Student: The target is a YbgC/FadM family acyl-CoA thioesterase from Flammeovirgaceae, with this sequence: MEYRTSTTNIKVRSYHIDSYQHVNNMRYMEFLEEARWTHFEGNKTLETVAKSGVGFVIANYNIDYLYPASMDQTLEIKTSLAKMGKKSVVFKQEIFIKENQKQALSATVTLVSFDIKTQLPAEITEEMRAEIIK

The starting minibinder is: GRDYRLSVDYRFSYKPDGIEMELTARLRGKTYRMILKDRRVSFYDPDGKLLKSRPVPPELLKPGNNPFILREHSLFVNLVLAQQ

The predicted pose of the binder on its target:
Amino acid sequence: MEYRTSTTNIKVRSYHIDSYQHVNNMRYMEFLEEARWTHFEGNKTLETVAKSGVGFVIANYNIDYLYPASMDQTLEIKTSLAKMGKKSVVFKQEIFIKENQKQALSATVTLVSFDIKTQLPAEITEEMRAEIIK
Amino acid sequence: GRDYRLSVDYRFSYKPDGIEMELTARLRGKTYRMILKDRRVSFYDPDGKLLKSRPVPPELLKPGNNPFILREHSLFVNLVLAQQ
């Protein structure tokens, strides 16, 4: 099982920093989300999902906050699929600080699929599955 | 996973009447919980003692209310860090 890994770079800015001079932990979730969007910019996943009537929501994050990031550092976010189920997609995401190569964060993120109209669980279609694994 | 810093498990359930959420934080061998259920948010220490609880207006529990979820997450993490 070898899913591709993408890298997303995000520069830490003053508006990411809390009063303790560290990136606020809630900002990391936004960075992880941006990286998942970026992961799929090279194929038709986003278009295919948008037309499907099926949406995705976060069911679980499991996050280790390992090393604080500071203003003006560059975060390298590595994103790969870890697993696909009938109604779920699991990502492995890791964040490294480019300037010192410390690992800031390690995460497993589980999304579950649902029918947008009914709000009930729905299967990932074969068309969506084929694009997601690219 | 060998790091002794902060580890948090976030579980979300999407119900017809709103989002339910459970956060489990582990820091220095101690486990803290935040539970958002039955339109209440509650924070527990490692011994299971209730530290804080308050009702949540149902309009804040709608799916996609990212600012509310992020705020509750931040408050929980800050509470966990303050217990150290």

Tutor: All the structures and binding changes here are computational predictions, not measurements.

Student: What does p.Phe12Ile do in the binder's first strand?

Tutor: Computed binding goes up, and this variant becomes the working design. Phe12 lies against the target's Ile58, Ala59 and Tyr61, while isoleucine keeps the Ile58 contact and the backbone hydrogen bond to Ala59. Elsewhere, binder Tyr10 lets go of target Ile63 and Tyr65, and binder His73 leaves target Asn25 to touch and hydrogen-bond with Tyr65. The smaller side chain may help by letting these neighbors settle differently.

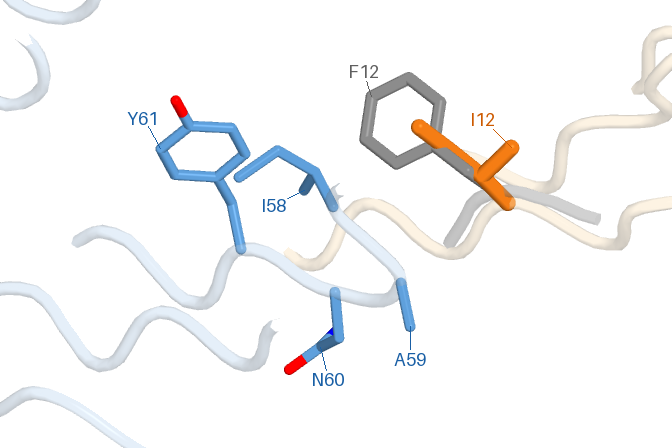
The p.Phe12Ile site, with the old side chain gray, the new one orange, and target Ile58, Ala59, Asn60 and Tyr61 blue. Only one of the repeated predictions is pictured each time, with dashes for its possible hydrogen bonds; only those that persist from model to model count as bonds in the text.

Student: And p.Ser7Ile, on the same strand?

Tutor: It ranks about the same, so Ser7 stays. Serine hydrogen-bonds to target Asp64, whereas isoleucine, lacking a hydroxyl, simply rests against it. Either that bond contributes little or the new contact makes up for it.

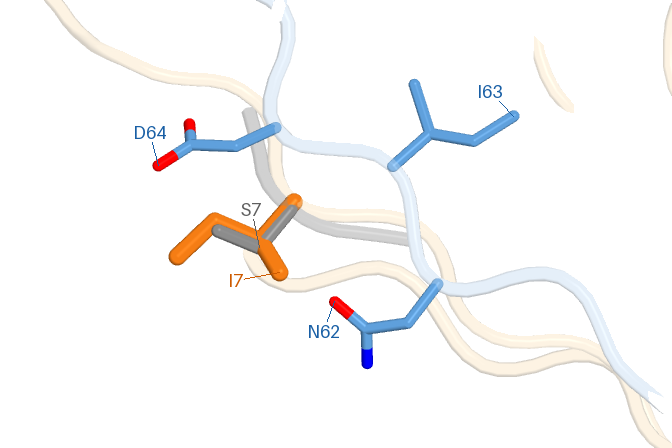
The p.Ser7Ile site beside target Asn62, Ile63 and Asp64.

Student: What about p.Ser74Tyr, in the binder's first helix?

Tutor: Computed binding is essentially unchanged, and the serine is kept. Both side chains touch target Met26, and the tyrosine also reaches target Asn24. There seems to be room for a ring here, but no reward for it.

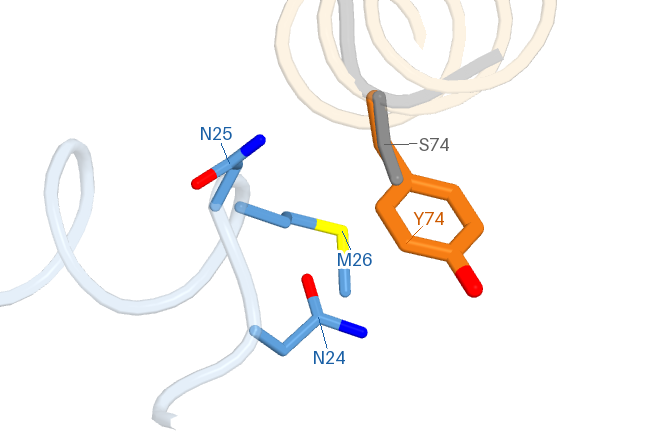
The p.Ser74Tyr site with target Asn24, Asn25 and Met26.

Student: Back on the strand, how does p.Val8Phe fare?

Tutor: It underperforms in silico, so Val8 remains. The backbone hydrogen bond to target Ile63 survives, but valine's contact with target Tyr65 is lost. A compact, branched side chain suits a strand and probably fits against that tyrosine in a way the larger ring cannot.

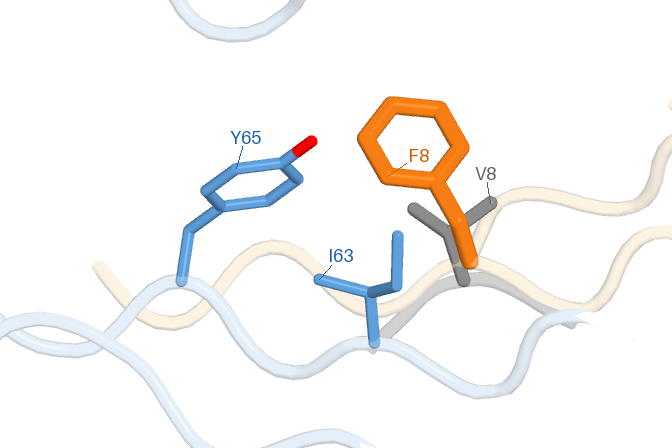
The p.Val8Phe site with target Ile63 and Tyr65.

Student: What happens with p.Val77Gly in the helix?

Tutor: The calculation disfavors it, and Val77 is retained. Valine leans on target Asn25, while glycine makes no lasting contact with the target. Glycine also tends to destabilize helices, which could add to the cost.

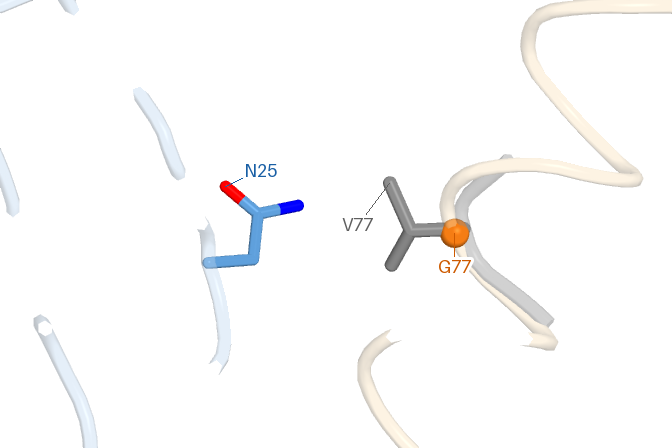
The p.Val77Gly site next to target Asn25.

Student: How about p.Tyr14Glu, farther along the strand?

Tutor: Computed binding goes down, so Tyr14 stays. The tyrosine covers target Val57 and Ile58 and donates a hydrogen bond to the Ile58 backbone. Glutamate retains only the Val57 contact. Its charged carboxylate cannot donate that bond and is probably a poor partner for these hydrophobic residues.

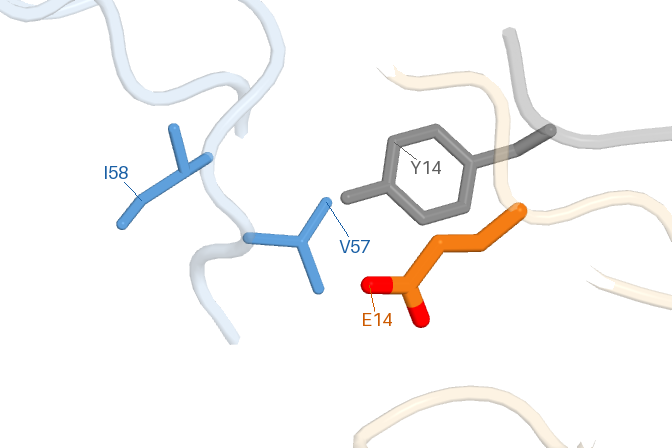
The p.Tyr14Glu site with target Val57 and Ile58.

Student: What does p.Ile12Trp do?

Tutor: It ranks worse, and the working design keeps Ile12. Tryptophan preserves the target Ile58 contact and the backbone bond to Ala59, and adds contact with target Tyr61. Binder Tyr10 regains target Ile63 and Tyr65, but binder His73 loses its hold on Tyr65, and binder Leu70 parts from target Met29. This resembles the arrangement with phenylalanine, suggesting that an aromatic residue here comes at the expense of the helix's contacts.

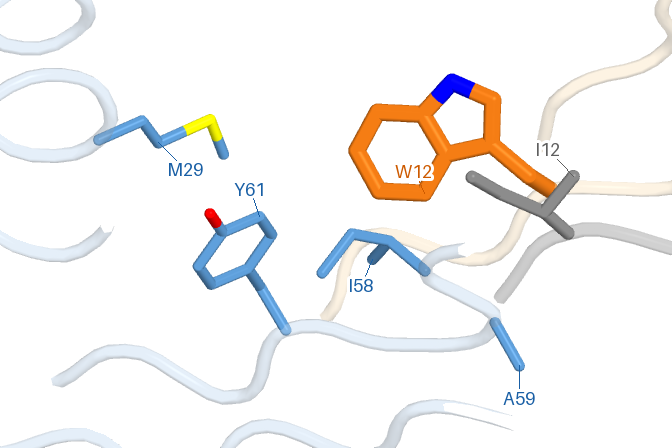
The p.Ile12Trp site among target Met29, Ile58, Ala59 and Tyr61.

Student: And p.Asn66Arg in the helix?

Tutor: The ranking hardly moves, so Asn66 stays. Asparagine only grazes target Glu33, while arginine lies against it and forms a salt bridge. Pairing charges means stripping some water from both, which may cancel the benefit.

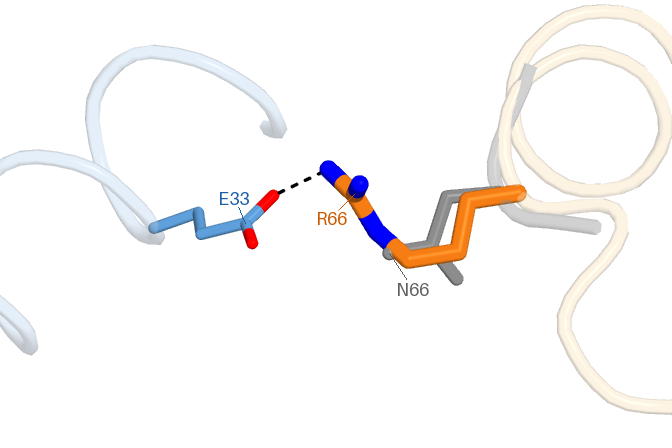
The p.Asn66Arg site beside target Glu33.

Student: What comes of p.Asp9Thr in the strand?

Tutor: It performs about equally in silico and is not carried forward. Aspartate hydrogen-bonds to target Asn60 and Asn62, and threonine keeps only the bond to Asn62. The link to Asn60 may be dispensable, or threonine's preference for strands may offset its loss.

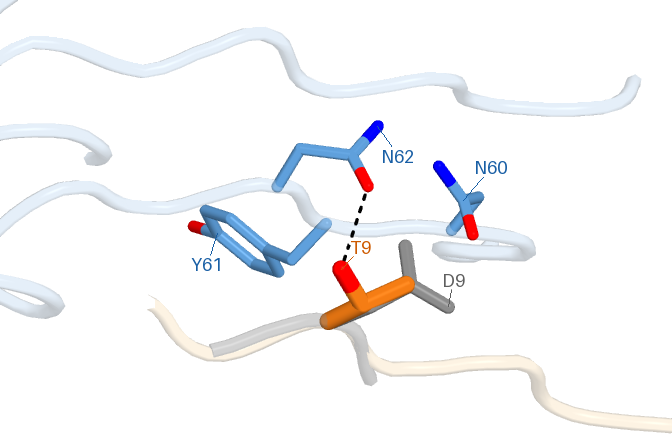
The p.Asp9Thr site with target Asn60, Tyr61 and Asn62.

Student: How does p.Ser74His compare with the working design?

Tutor: The calculation has no clear preference, so Ser74 stays again. Histidine maintains the contact with target Met26 and adds a hydrogen bond to target Asn24. As with tyrosine, reaching that loop residue with a bigger side chain brings no evident gain.

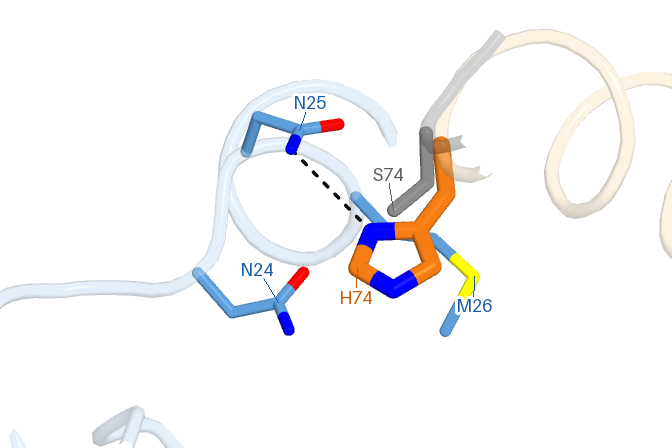
The p.Ser74His site with target Asn24, Asn25 and Met26.

Student: And p.Val77Ile?

Tutor: Computed binding holds level, and valine is kept. Isoleucine still touches target Asn25 and extends to target Tyr65. Taken with the glycine result, this suggests that the position benefits from a side chain and that valine already supplies enough.

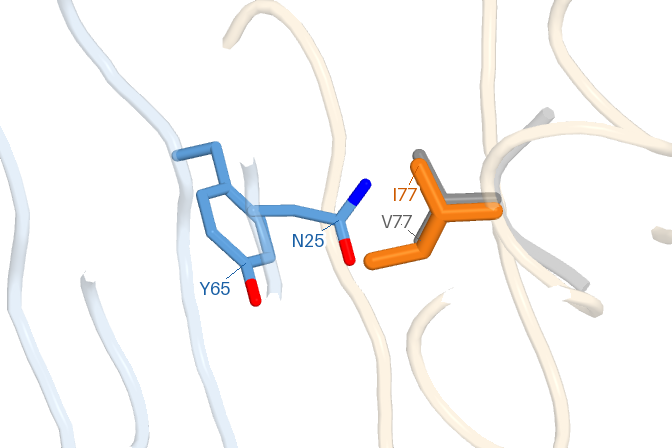
The p.Val77Ile site with target Asn25 and Tyr65.

Student: What is the result of p.Tyr14Arg?

Tutor: It ranks far worse, leaving Tyr14 in place. Arginine keeps both the contact with target Val57 and the hydrogen bond to the target Ile58 backbone, yet no longer nestles against Ile58. Glutamate loses that packing too, so the likely lesson is that an uncharged ring over this hydrophobic patch matters, and the hydrogen bond cannot substitute for it. The contacts do not explain why arginine costs more than glutamate.

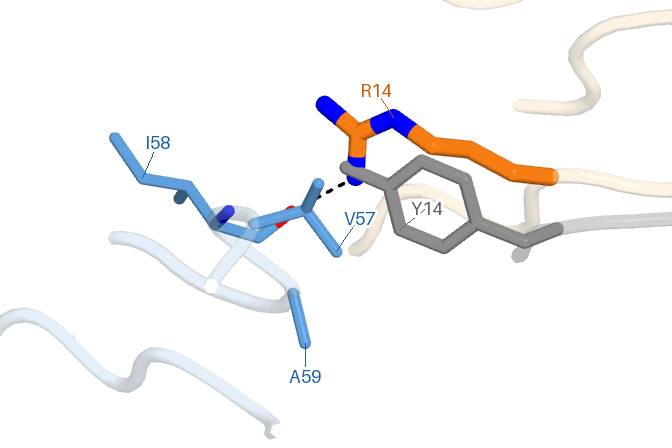
The p.Tyr14Arg site with target Val57, Ile58 and Ala59.

Student: What about p.Leu70Tyr in the helix?

Tutor: This variant outperforms in silico and becomes the working design, with Tyr70 joining Ile12. Leucine touches Met26, Met29 and Glu30 on the target's helix. Tyrosine gives up Met26, keeps the others, and reaches target Glu33 and Ile58, hydrogen-bonding to Glu33. Binder Ser74 also gains a hydrogen bond to target Asn24. Tyrosine plausibly suits this mixed surface because it offers a ring to the hydrophobic residues and a hydroxyl to the carboxylate.

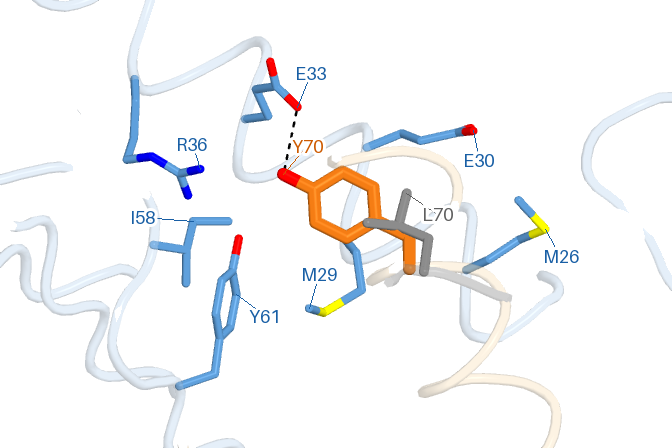
The p.Leu70Tyr site among target Met26, Met29, Glu30, Glu33, Arg36, Ile58 and Tyr61.

Student: How does p.Leu6Ala, early in the strand, turn out?

Tutor: Computed binding drops sharply, so Leu6 is retained. Alanine preserves the backbone hydrogen bond with target Tyr65 but is too short to lie against that residue as leucine does. Binder Tyr70 also loses its contacts with target Glu30 and Glu33, including the hydrogen bond. Leucine may therefore be an anchor that helps position the whole binder.

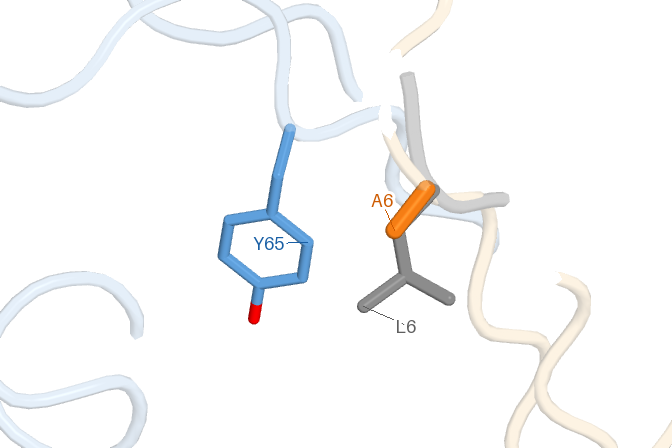
The p.Leu6Ala site beside target Tyr65.

Student: And p.Leu6Met at the same position?

Tutor: It ranks on a par with the working design, which keeps leucine. Methionine makes both the backbone bond and the side-chain contact with target Tyr65. Set beside alanine, it suggests that hydrophobic reach matters more here than exact shape.

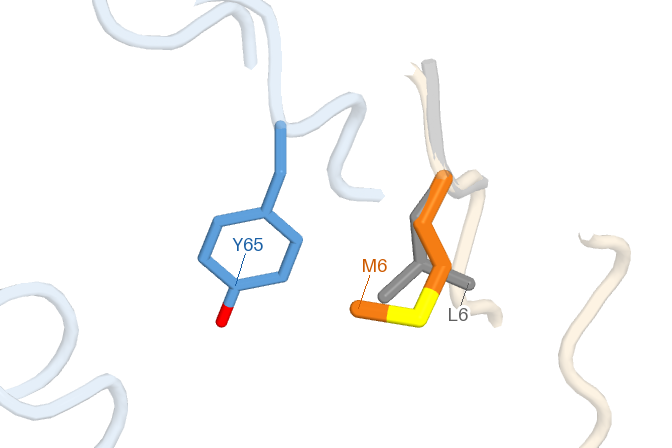
The p.Leu6Met site beside target Tyr65.

Student: What does p.Pro63Asn do in a binder loop?

Tutor: It is disfavored by the calculation, and Pro63 stays. Proline just brushes target Gln119, and asparagine has no persistent partner on the target. Binder Arg5 gains a salt bridge to target Asp64, while binder Tyr70 slips off target Ile58. With so little direct contact, proline may matter because its rigidity helps place the nearby helix.

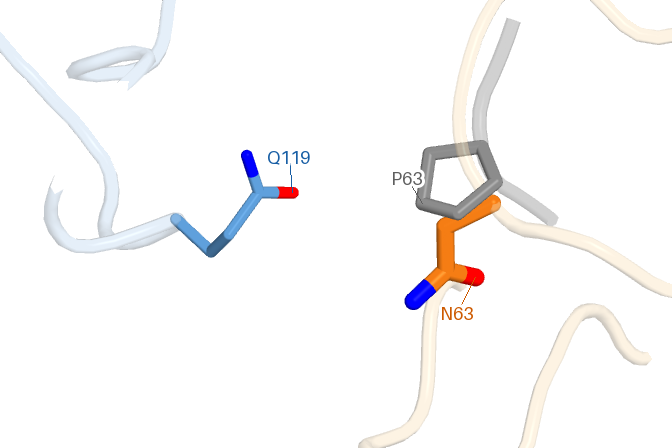
The p.Pro63Asn site with target Gln119.

Student: How about p.Asn78Ser in the helix?

Tutor: Computed binding shows no real change, so Asn78 remains. Its faint contact with target Asn25 disappears with serine, which fits a peripheral position that contributes little.

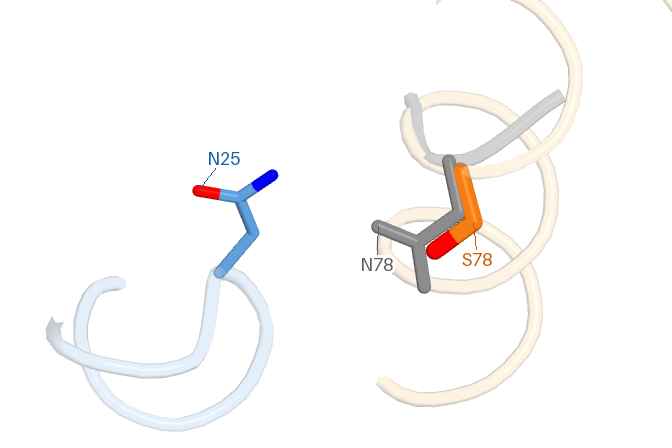
The p.Asn78Ser site with target Asn25.

Student: What happens with p.Tyr70Asp?

Tutor: The variant underperforms in silico, and Tyr70 is kept. Aspartate still touches target Met29 but loses the packing against target Glu30, Glu33 and Ile58. In place of a hydrogen bond, it puts a negative charge near Glu33, and binder Ser74 loses its bond to target Asn24. Both shorter reach and charge repulsion probably contribute.

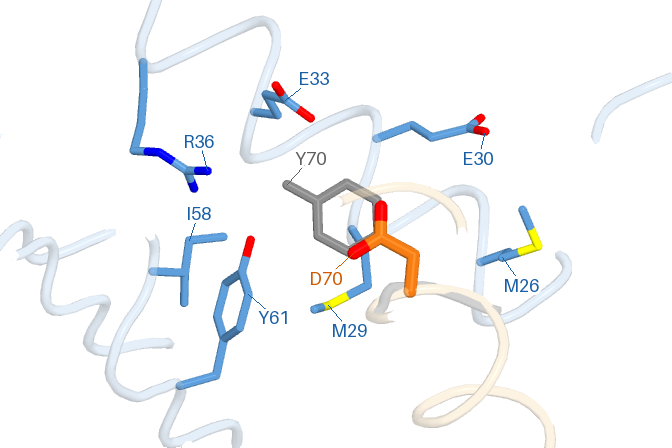
The p.Tyr70Asp site among target Met26, Met29, Glu30, Glu33, Arg36, Ile58 and Tyr61.

Student: And p.Tyr10Met, in the middle of the strand?

Tutor: The calculation favors it, so Met10 enters the working design. Methionine keeps the backbone hydrogen bonds to target Asn60 and Tyr61 and still rests against Tyr61, while tyrosine's contact with target Met29 is gone. No new contact explains the gain, though a flexible hydrophobic chain may fit here more easily than a rigid ring.

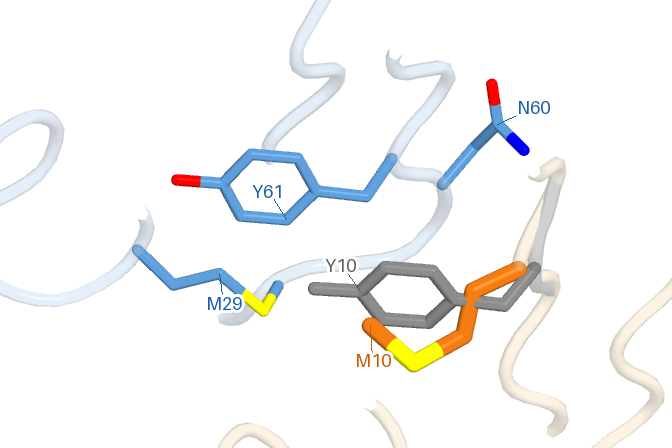
The p.Tyr10Met site with target Met29, Asn60 and Tyr61.

Student: Which design ranks best overall?

Tutor: The one combining p.Tyr10Met, p.Phe12Ile and p.Leu70Tyr. It ranks far better than the start, and its interface is predicted with confidence. Its sequence is: GRDYRLSVDMRISYKPDGIEMELTARLRGKTYRMILKDRRVSFYDPDGKLLKSRPVPPELLKPGNNPFIYREHSLFVNLVLAQQ

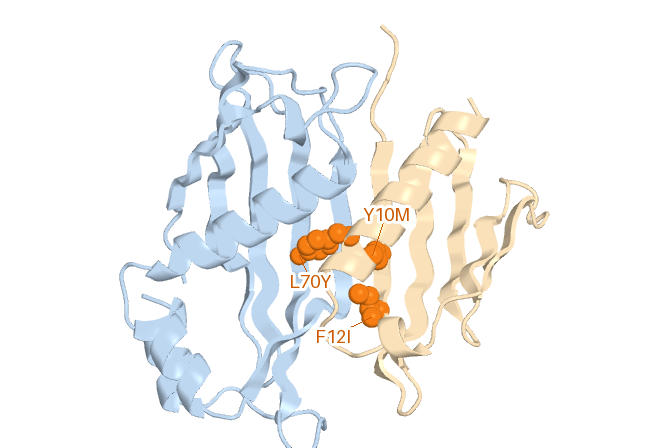
The whole final complex, with the target pale blue, the binder pale orange, and the changed side chains Met10, Ile12 and Tyr70 as orange spheres.

Student: So what does this target want from a binder?

Tutor: The predictions favor a strand whose backbone pairs with target Ala59, Tyr61, Ile63 and Tyr65, with hydrophobic side chains sized to each site. On the binder, that means leucine or methionine at 6 and a compact valine at 8, both against target Tyr65. It also means methionine over tyrosine at 10, isoleucine over an aromatic ring at 12, and tyrosine at 14 to cover target Val57 and Ile58.

On the binder's helix, they favor Tyr70 spanning target Met29, Glu33 and Ile58, along with valine or isoleucine at 77 and proline at 63 in the preceding loop. Binder His73 meets target Tyr65 in the best design, though no variant tests it directly. Binder positions 7, 9, 66, 74 and 78 tolerate the substitutions tried, and an added hydrogen bond or salt bridge among them leaves computed binding level.

The predictions disfavor trimming binder positions 6 or 77 to a tiny residue, putting large rings at 8 or 12, placing either charge at 14, or facing target Glu33 with an acidic residue at 70.